The binder covers a mostly helical surface of the target, an addiction module antidote protein of the HigA family. A hydrophobic patch lies between an acidic edge and an arginine-bearing helix, and the site extends along the target's N-terminal loop.

Target sequence: MNSLRNKNRKPTHPGAILREDALPELGITQGEFADRLGVSRRTVSEILHERRPVTPDMAIRLGKLLGNGAGLWLRMQQSVDVWTLEQQGDYAHIRQLKAA

The starting design is a 93-residue minibinder: SEEEVEYLADRIEALAERLVRRVEAGEDPEDARERLAADAAPYAARLGEDEEVARRVARRLARRASLLARLAIYEFMVSSQDEDAVPSLIKPR

Predicted starting complex, target first:
Amino acid sequence: MNSLRNKNRKPTHPGAILREDALPELGITQGEFADRLGVSRRTVSEILHERRPVTPDMAIRLGKLLGNGAGLWLRMQQSVDVWTLEQQGDYAHIRQLKAA
Amino acid sequence: SEEEVEYLADRIEALAERLVRRVEAGEDPEDARERLAADAAPYAARLGEDEEVARRVARRLARRASLLARLAIYEFMVSSQDEDAVPSLIKPR
Repeated sequence: MNSLRNKNRKPTHPGAILREDALPELGITQGEFADRLGVSRRTVSEILHERRPVTPDMAIRLGKLLGNGAGLWLRMQQSVDVWTLEQQGDYAHIRQLKAA
Repeated sequence: SEEEVEYLADRIEALAERLVRRVEAGEDPEDARERLAADAAPYAARLGEDEEVARRVARRLARRASLLARLAIYEFMVSSQDEDAVPSLIKPR
């Protein structure tokens, strides 16, 4: 397990890649992107502004539309979700199992 | 240095292009990435160590690499747990 990640920094949301690279590079509107993905414009807007998670269903759609598969989108969203939960929740009471 | 930036950009682009060729030939992108992951890890780690090097490499790749290749590069960075370099690669301009 590589520990290069700064745990105090929120991991990059997959929406940031779409907002800052993919959509500008493709030169298409959010509405056109939504149409091609088969989802609402609101869904796309909320993902781009990092207010909505990329679900497994969305990861598959993105992976097919952009050609890179679902993996990038799933991994990035998982990192955000885990980080967010660990910032908000208290998991200190859970202890590692060990053989007696 | 400028020589290191060019070296890293060349190596990373070559790896991303190998992945792109495999995907274009019909290979599952995840399988293609896993085949190349060990080769990519040192470069991903180096970018995570030095934000200025990462930014300069990103600028070179933005001028040369296709979107699909850049998505592969992002996935290499995320899979190696070098996520701190990803913002620099997203905003190469």

The binder's fourth helix crosses the patch formed by target I17, L66, L72, W73 and M76, reaching the acidic D21 and E25 on one side and R75 on the other. Its second helix sits by target N68, G69 and R75, while its fifth helix and tail follow the target from R5 to E20. All structures and effects on binding described here come from computation, with no experiment behind them. Each variant is compared with the template, the best design up to that point.

## Variant 1: R70Y

In the fourth helix, binder R70 forms salt bridges with target D21 and E25. With tyrosine in its place, the modelled interface deteriorates sharply, and the starting design remains the template. The variant cannot be placed reliably on the target, probably because a neutral ring cannot replace a positive charge at this acidic edge.

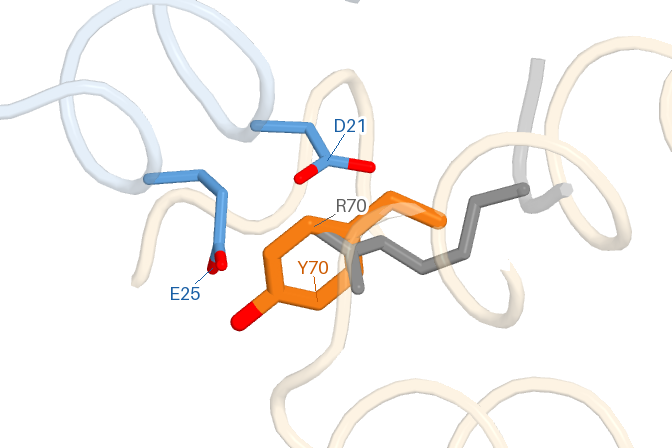
R70Y overlaid on the template's pose, with the old side chain in gray, the new one in orange, and target D21 and E25 in blue. The close-ups each come from a single predicted structure, whose polar contacts are dashed; the text goes by what most predictions agree on, which may be fewer bonds.

## Variant 2: Y74K

Binder Y74, one helical turn along, rests against target I17, D21 and L72 and hydrogen-bonds to D21. Lysine here scores far below the template and is dropped. No trustworthy pose emerges. Although lysine could in principle pair with D21, putting a charge against I17 and L72 likely costs more than that pairing would return.

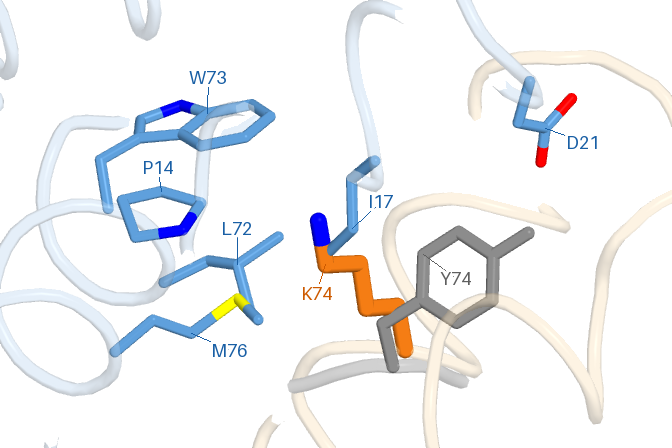
Y74K overlaid on the template's pose, among target I17, D21, L72, W73 and M76.

## Variant 3: E75D

Binder E75 touches target G71 and L72, hydrogen-bonds to the L72 backbone and pairs with target R75. Shortening it to aspartate is predicted to be strongly beneficial, and this variant becomes the template.

D75 keeps the hydrogen bond, the salt bridge and the L72 contact, giving up only G71. The contacts alone do not explain so large a gain. A shorter, less flexible side chain may hold the same interactions with less strain.

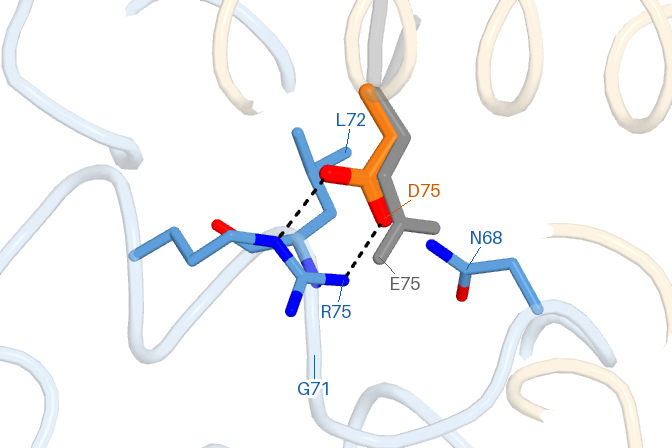
E75D beside target N68, G71, L72 and R75.

## Variant 4: E30W/E51Q/L68Q

Binder E30 and E51 form salt bridges with target R75 and R9, respectively, and binder L68 lies against target G67 and N68. Swapping all three gives a variant that underperforms in silico, so the template stands.

W30 now leans on target G71 and L74, Q51 has no lasting partner, and Q68 only grazes target L66. Elsewhere, binder E83 gains bonds to target R9 and T12, but D75 loses its hydrogen bond to the target backbone. Removing acids that face arginines is a plausible cost, though no single swap can be blamed.

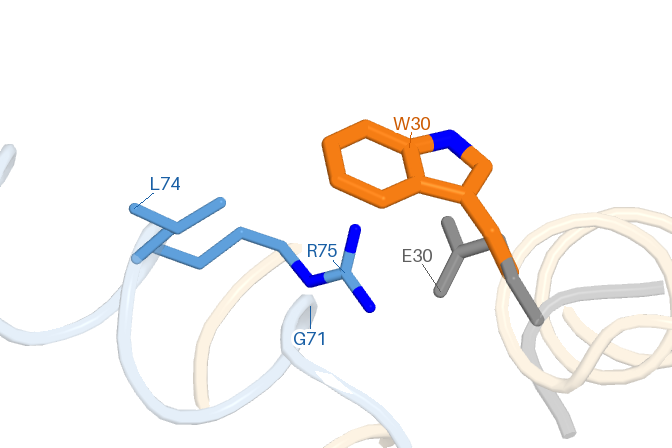
The E30W swap with target G71, L74 and R75.

## Variant 5: P87L

In the fifth helix, binder P87 makes only glancing contact with target T12. Leucine here is predicted to be deleterious and is not kept. It reaches T12 no better, while binder S79 loses a hydrogen bond to target R75 and binder E83 lets go of target R5. The proline may matter for the local backbone shape that positions these neighbours.

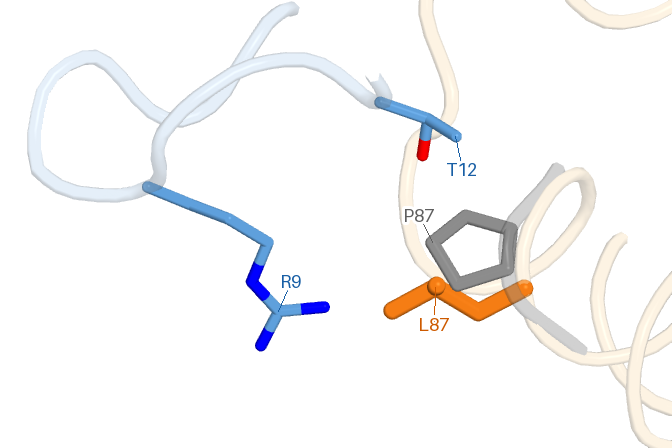
P87L near target R9 and T12.

## Variant 6: R70I

This swap puts a branched hydrophobic residue in place of binder R70, the partner of target D21 and E25. The variant scores far below the template and is discarded. As with tyrosine, the model finds no dependable pose. That both an aromatic and an aliphatic replacement fare so poorly suggests that the salt bridges are what this position supplies.

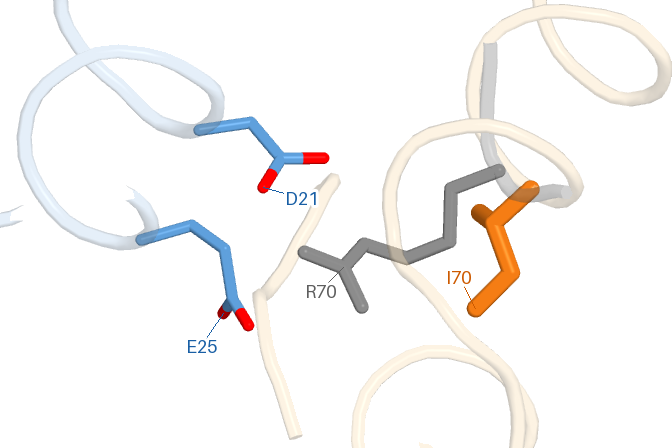
R70I overlaid on the template's pose, facing target D21 and E25.

## Variant 7: E83D/I90R/K91R

Binder E83 pairs with target R5. In the binder's tail, I90 nestles against target A16, I17 and E20, and K91 forms a salt bridge with E20 close to target R19. With the three swaps, the modelled interface deteriorates, and none is carried forward.

D83 touches target P11 instead of R5, R90 retains only E20, and R91 makes no stable contact. Binder V78 also slips off target M76. Lost salt bridges and lost hydrophobic packing could both contribute, but this variant cannot separate them.

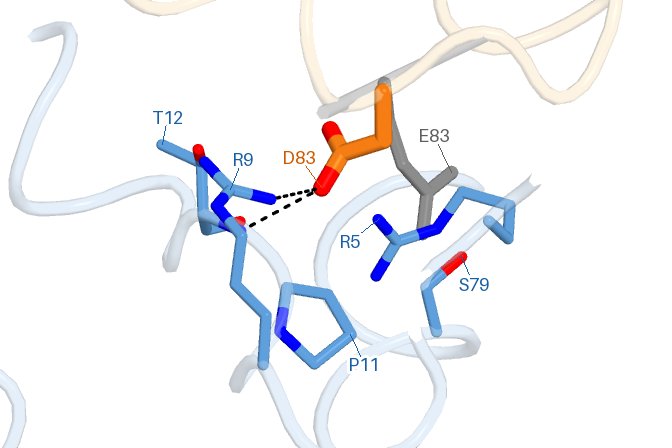
The E83D swap among target R5, R9, P11 and T12.

## Variant 8: E30D/R33A/L68Q

Binder E30 pairs with target R75, binder R33 holds a like charge near that same arginine, and binder L68 contacts target G67 and N68. Together the swaps are predicted to be neutral, leaving the template as it is.

D30 trades the salt bridge for hydrogen bonds to the backbone of target A70 and G71, A33 is out of reach, and Q68 bonds to the backbone of target L66. These bonds and the relief of repulsion may offset the losses, which include binder D75's hydrogen bond to target L72.

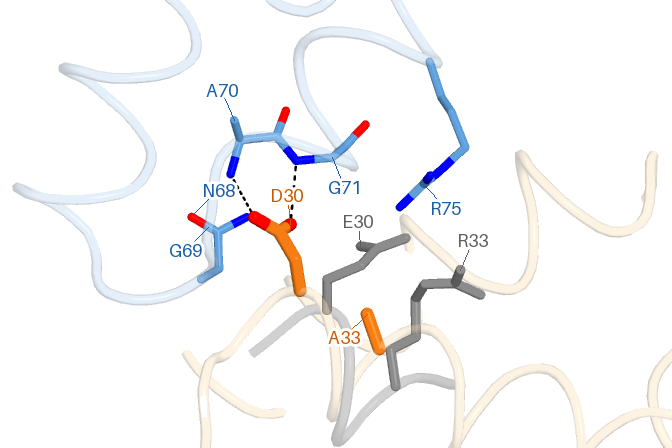
The E30D and R33A swaps beside target N68 through G71 and R75.

## Variant 9: Y74L

Leucine replaces binder Y74, whose ring meets target I17 and L72 and which hydrogen-bonds to target D21. The variant scores about level with the template, which keeps its tyrosine.

L74 loses D21 but still contacts I17 and L72. The binder's tail gains interactions with target D21 and E25, while some around the fourth helix disappear. Set beside Y74K, this suggests that hydrophobic character matters more here than the ring or its hydrogen bond.

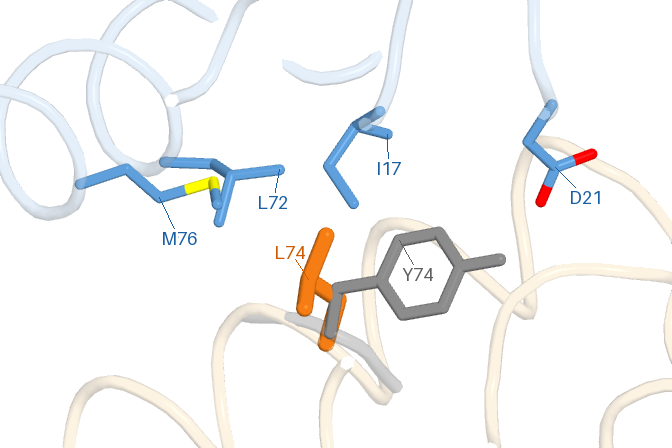
Y74L against target I17, D21, L72 and M76.

## Variant 10: E51K

Binder E51, in the third helix, forms a salt bridge with target R9. Reversing its charge is predicted to be deleterious, so glutamate stays. K51 finds no consistent partner, and binder Y74 and V78 lose their packing against target L72 and R75, despite new hydrogen bonds elsewhere. A positive charge probably suits the target's arginine-rich N-terminal loop poorly.

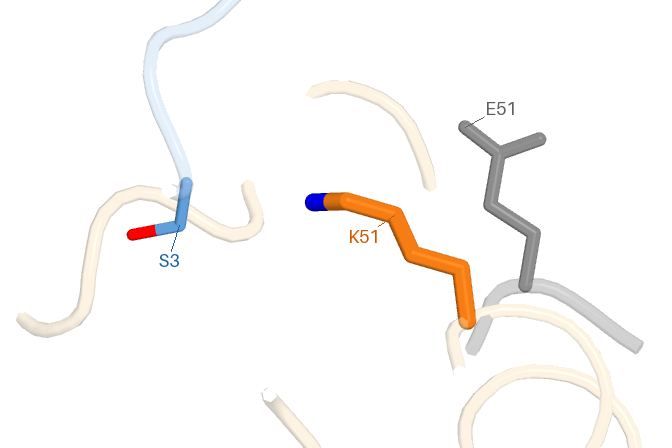
E51K near target S3, with the template overlaid on the variant's pose.

## Variant 11: K91R

Here the only swap is at binder K91, which pairs with target E20 and lies near target R19. The modelled interface is essentially unchanged, and the template retains lysine. Arginine reproduces both the salt bridge and the nearby repulsion. This implies that the decline in variant 7 owes more to E83D, I90R or the combination than to K91R itself.

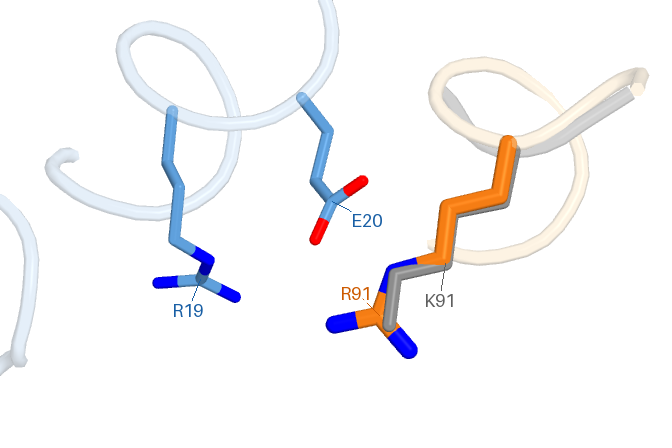
K91R with target R19 and E20.

## Variant 12: D82L

Binder D82 sits in the fifth helix without any persistent contact to the target. The leucine variant outperforms the template in silico and takes its place.

L82 brushes target L4. The binder's tail also shifts: K91 moves from target E20 to E25, and R93 meets target P24. A nonpolar residue is probably a better neighbour for L4 than a carboxylate, although such light contact may not explain the whole gain.

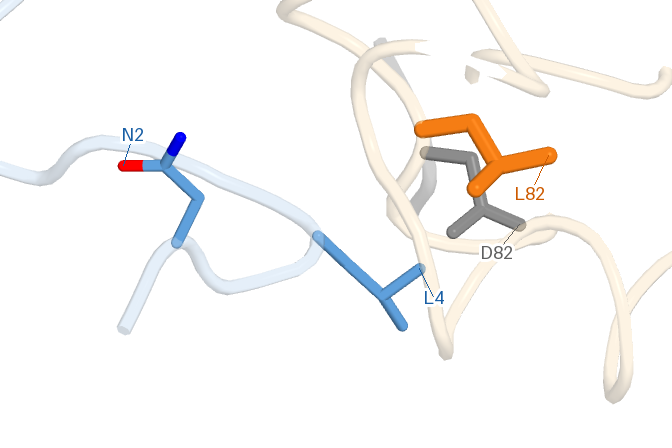
D82L beside target N2 and L4.

## Variant 13: L19Y/R33F/A85L

Binder L19, in the first helix, and A85, in the fifth, have no regular target partners, while binder R33 lies against the like-charged target R75. With all three swapped, the modelled interface improves, and the variant becomes the template.

Y19 and F33 only skim target N68 and R75, respectively. L85 settles against target L4, as does binder E51, and binder E83 gains a backbone-to-backbone hydrogen bond with L4 and a salt bridge with target R9. A closer hold on the N-terminal loop and less repulsion at R75 are both plausible reasons, but the credit belongs to the set.

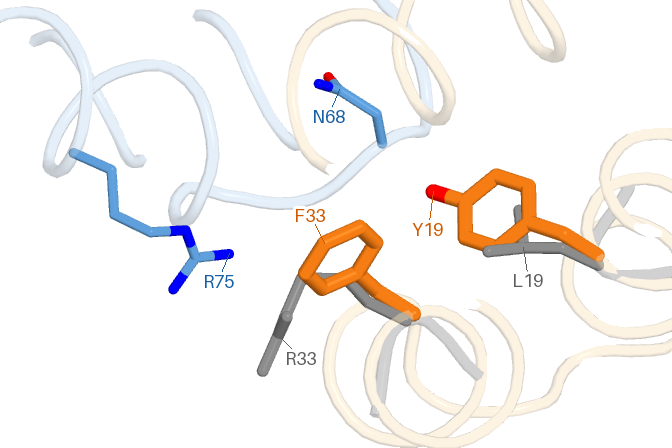
The R33F and L19Y swaps with target N68 and R75.

## Variant 14: L67E/L68V/E83H

Binder L67 contacts target A22, E25 and L26, and binder L68 contacts target G67 and N68. Binder E83 engages target L4, R9, P11 and T12. The triple swap scores below the template and is set aside.

E67 loses L26 and brings a negative charge near target D21, while V68 makes a backbone hydrogen bond to N68. H83 keeps the backbone bond with L4 and touches target R5, but loses the bonds to R9 and T12. Repulsion at the acidic edge and a looser hold on the loop may each play a part.

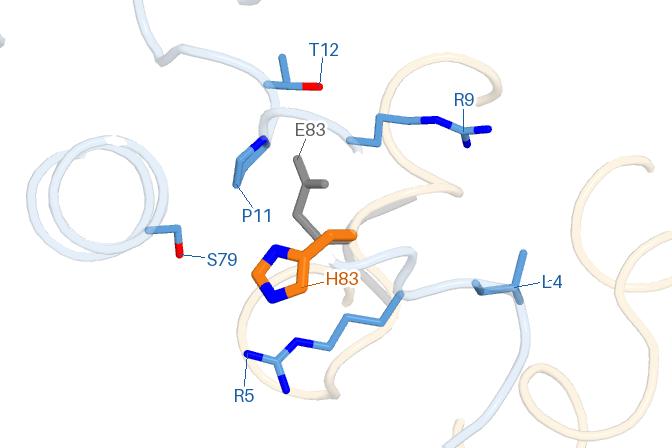
The E83H swap among target L4, R5, R9, P11 and T12.

## Variant 15: F33Q

Binder F33 is in marginal contact with target R75. Glutamine here is predicted to be neutral, and the template keeps phenylalanine. Q33 touches R75 just as lightly, though binder V78 loses contact with that arginine. The aromatic ring therefore seems to contribute little of its own.

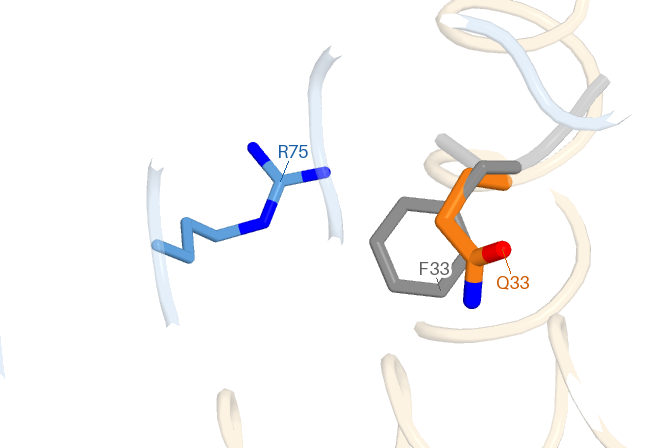
F33Q next to target R75.

## Variant 16: L82G

In the current template, binder L82 rests against target L4. When glycine removes that side chain, the modelled interface deteriorates, so leucine is retained.

G82 merely grazes target R5, and binder E83 loses its hydrogen bonds to the backbone of target L4 and T12. Together with D82L, this suggests that leucine helps seat the target's loop. Glycine's flexibility may also loosen the binder's helix.

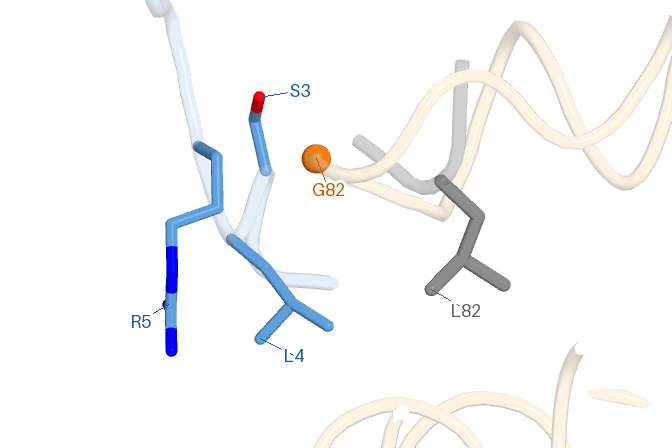
L82G beside target S3, L4 and R5, with the template overlaid on the variant's pose.

## What the predictions favor

The best design overall is variant 13, which carries L19Y/R33F/E75D/D82L/A85L and scores far above the starting design.

Final sequence: SEEEVEYLADRIEALAERYVRRVEAGEDPEDAFERLAADAAPYAARLGEDEEVARRVARRLARRASLLARLAIYDFMVSSQLEDLVPSLIKPR

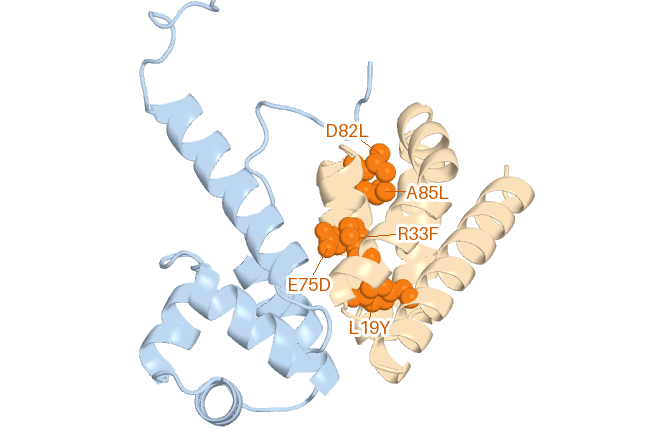
The whole final complex, with the target in pale blue, the binder in pale orange and the side chains that differ from the start as orange spheres.

The predictions favor a fourth helix that matches each part of the surface it crosses. That means arginine at binder position 70 for target D21 and E25, and a hydrophobic residue at 74, either tyrosine or leucine, for target I17 and L72. At binder position 75, aspartate is strongly preferred over glutamate for meeting target R75 and the L72 backbone. Binder L71 sits in the hydrophobic patch, though no variant tests it.

Along the target's N-terminal loop, they favor leucine at binder position 82 against target L4, joined in the best design by L85. Binder E83 and D84 supply acids for target R9 and hydrogen bonds to the loop's backbone. Binder E51 and P87 are best kept, whereas position 33 accepts phenylalanine or glutamine, and 91 accepts lysine or arginine.

The predictions weigh most heavily against an uncharged residue at binder position 70 and lysine at 74, and also against lysine at 51 and glycine at 82. Charging binder L67 or I90, or replacing E83, looks unfavorable too, although that evidence comes only from combined swaps.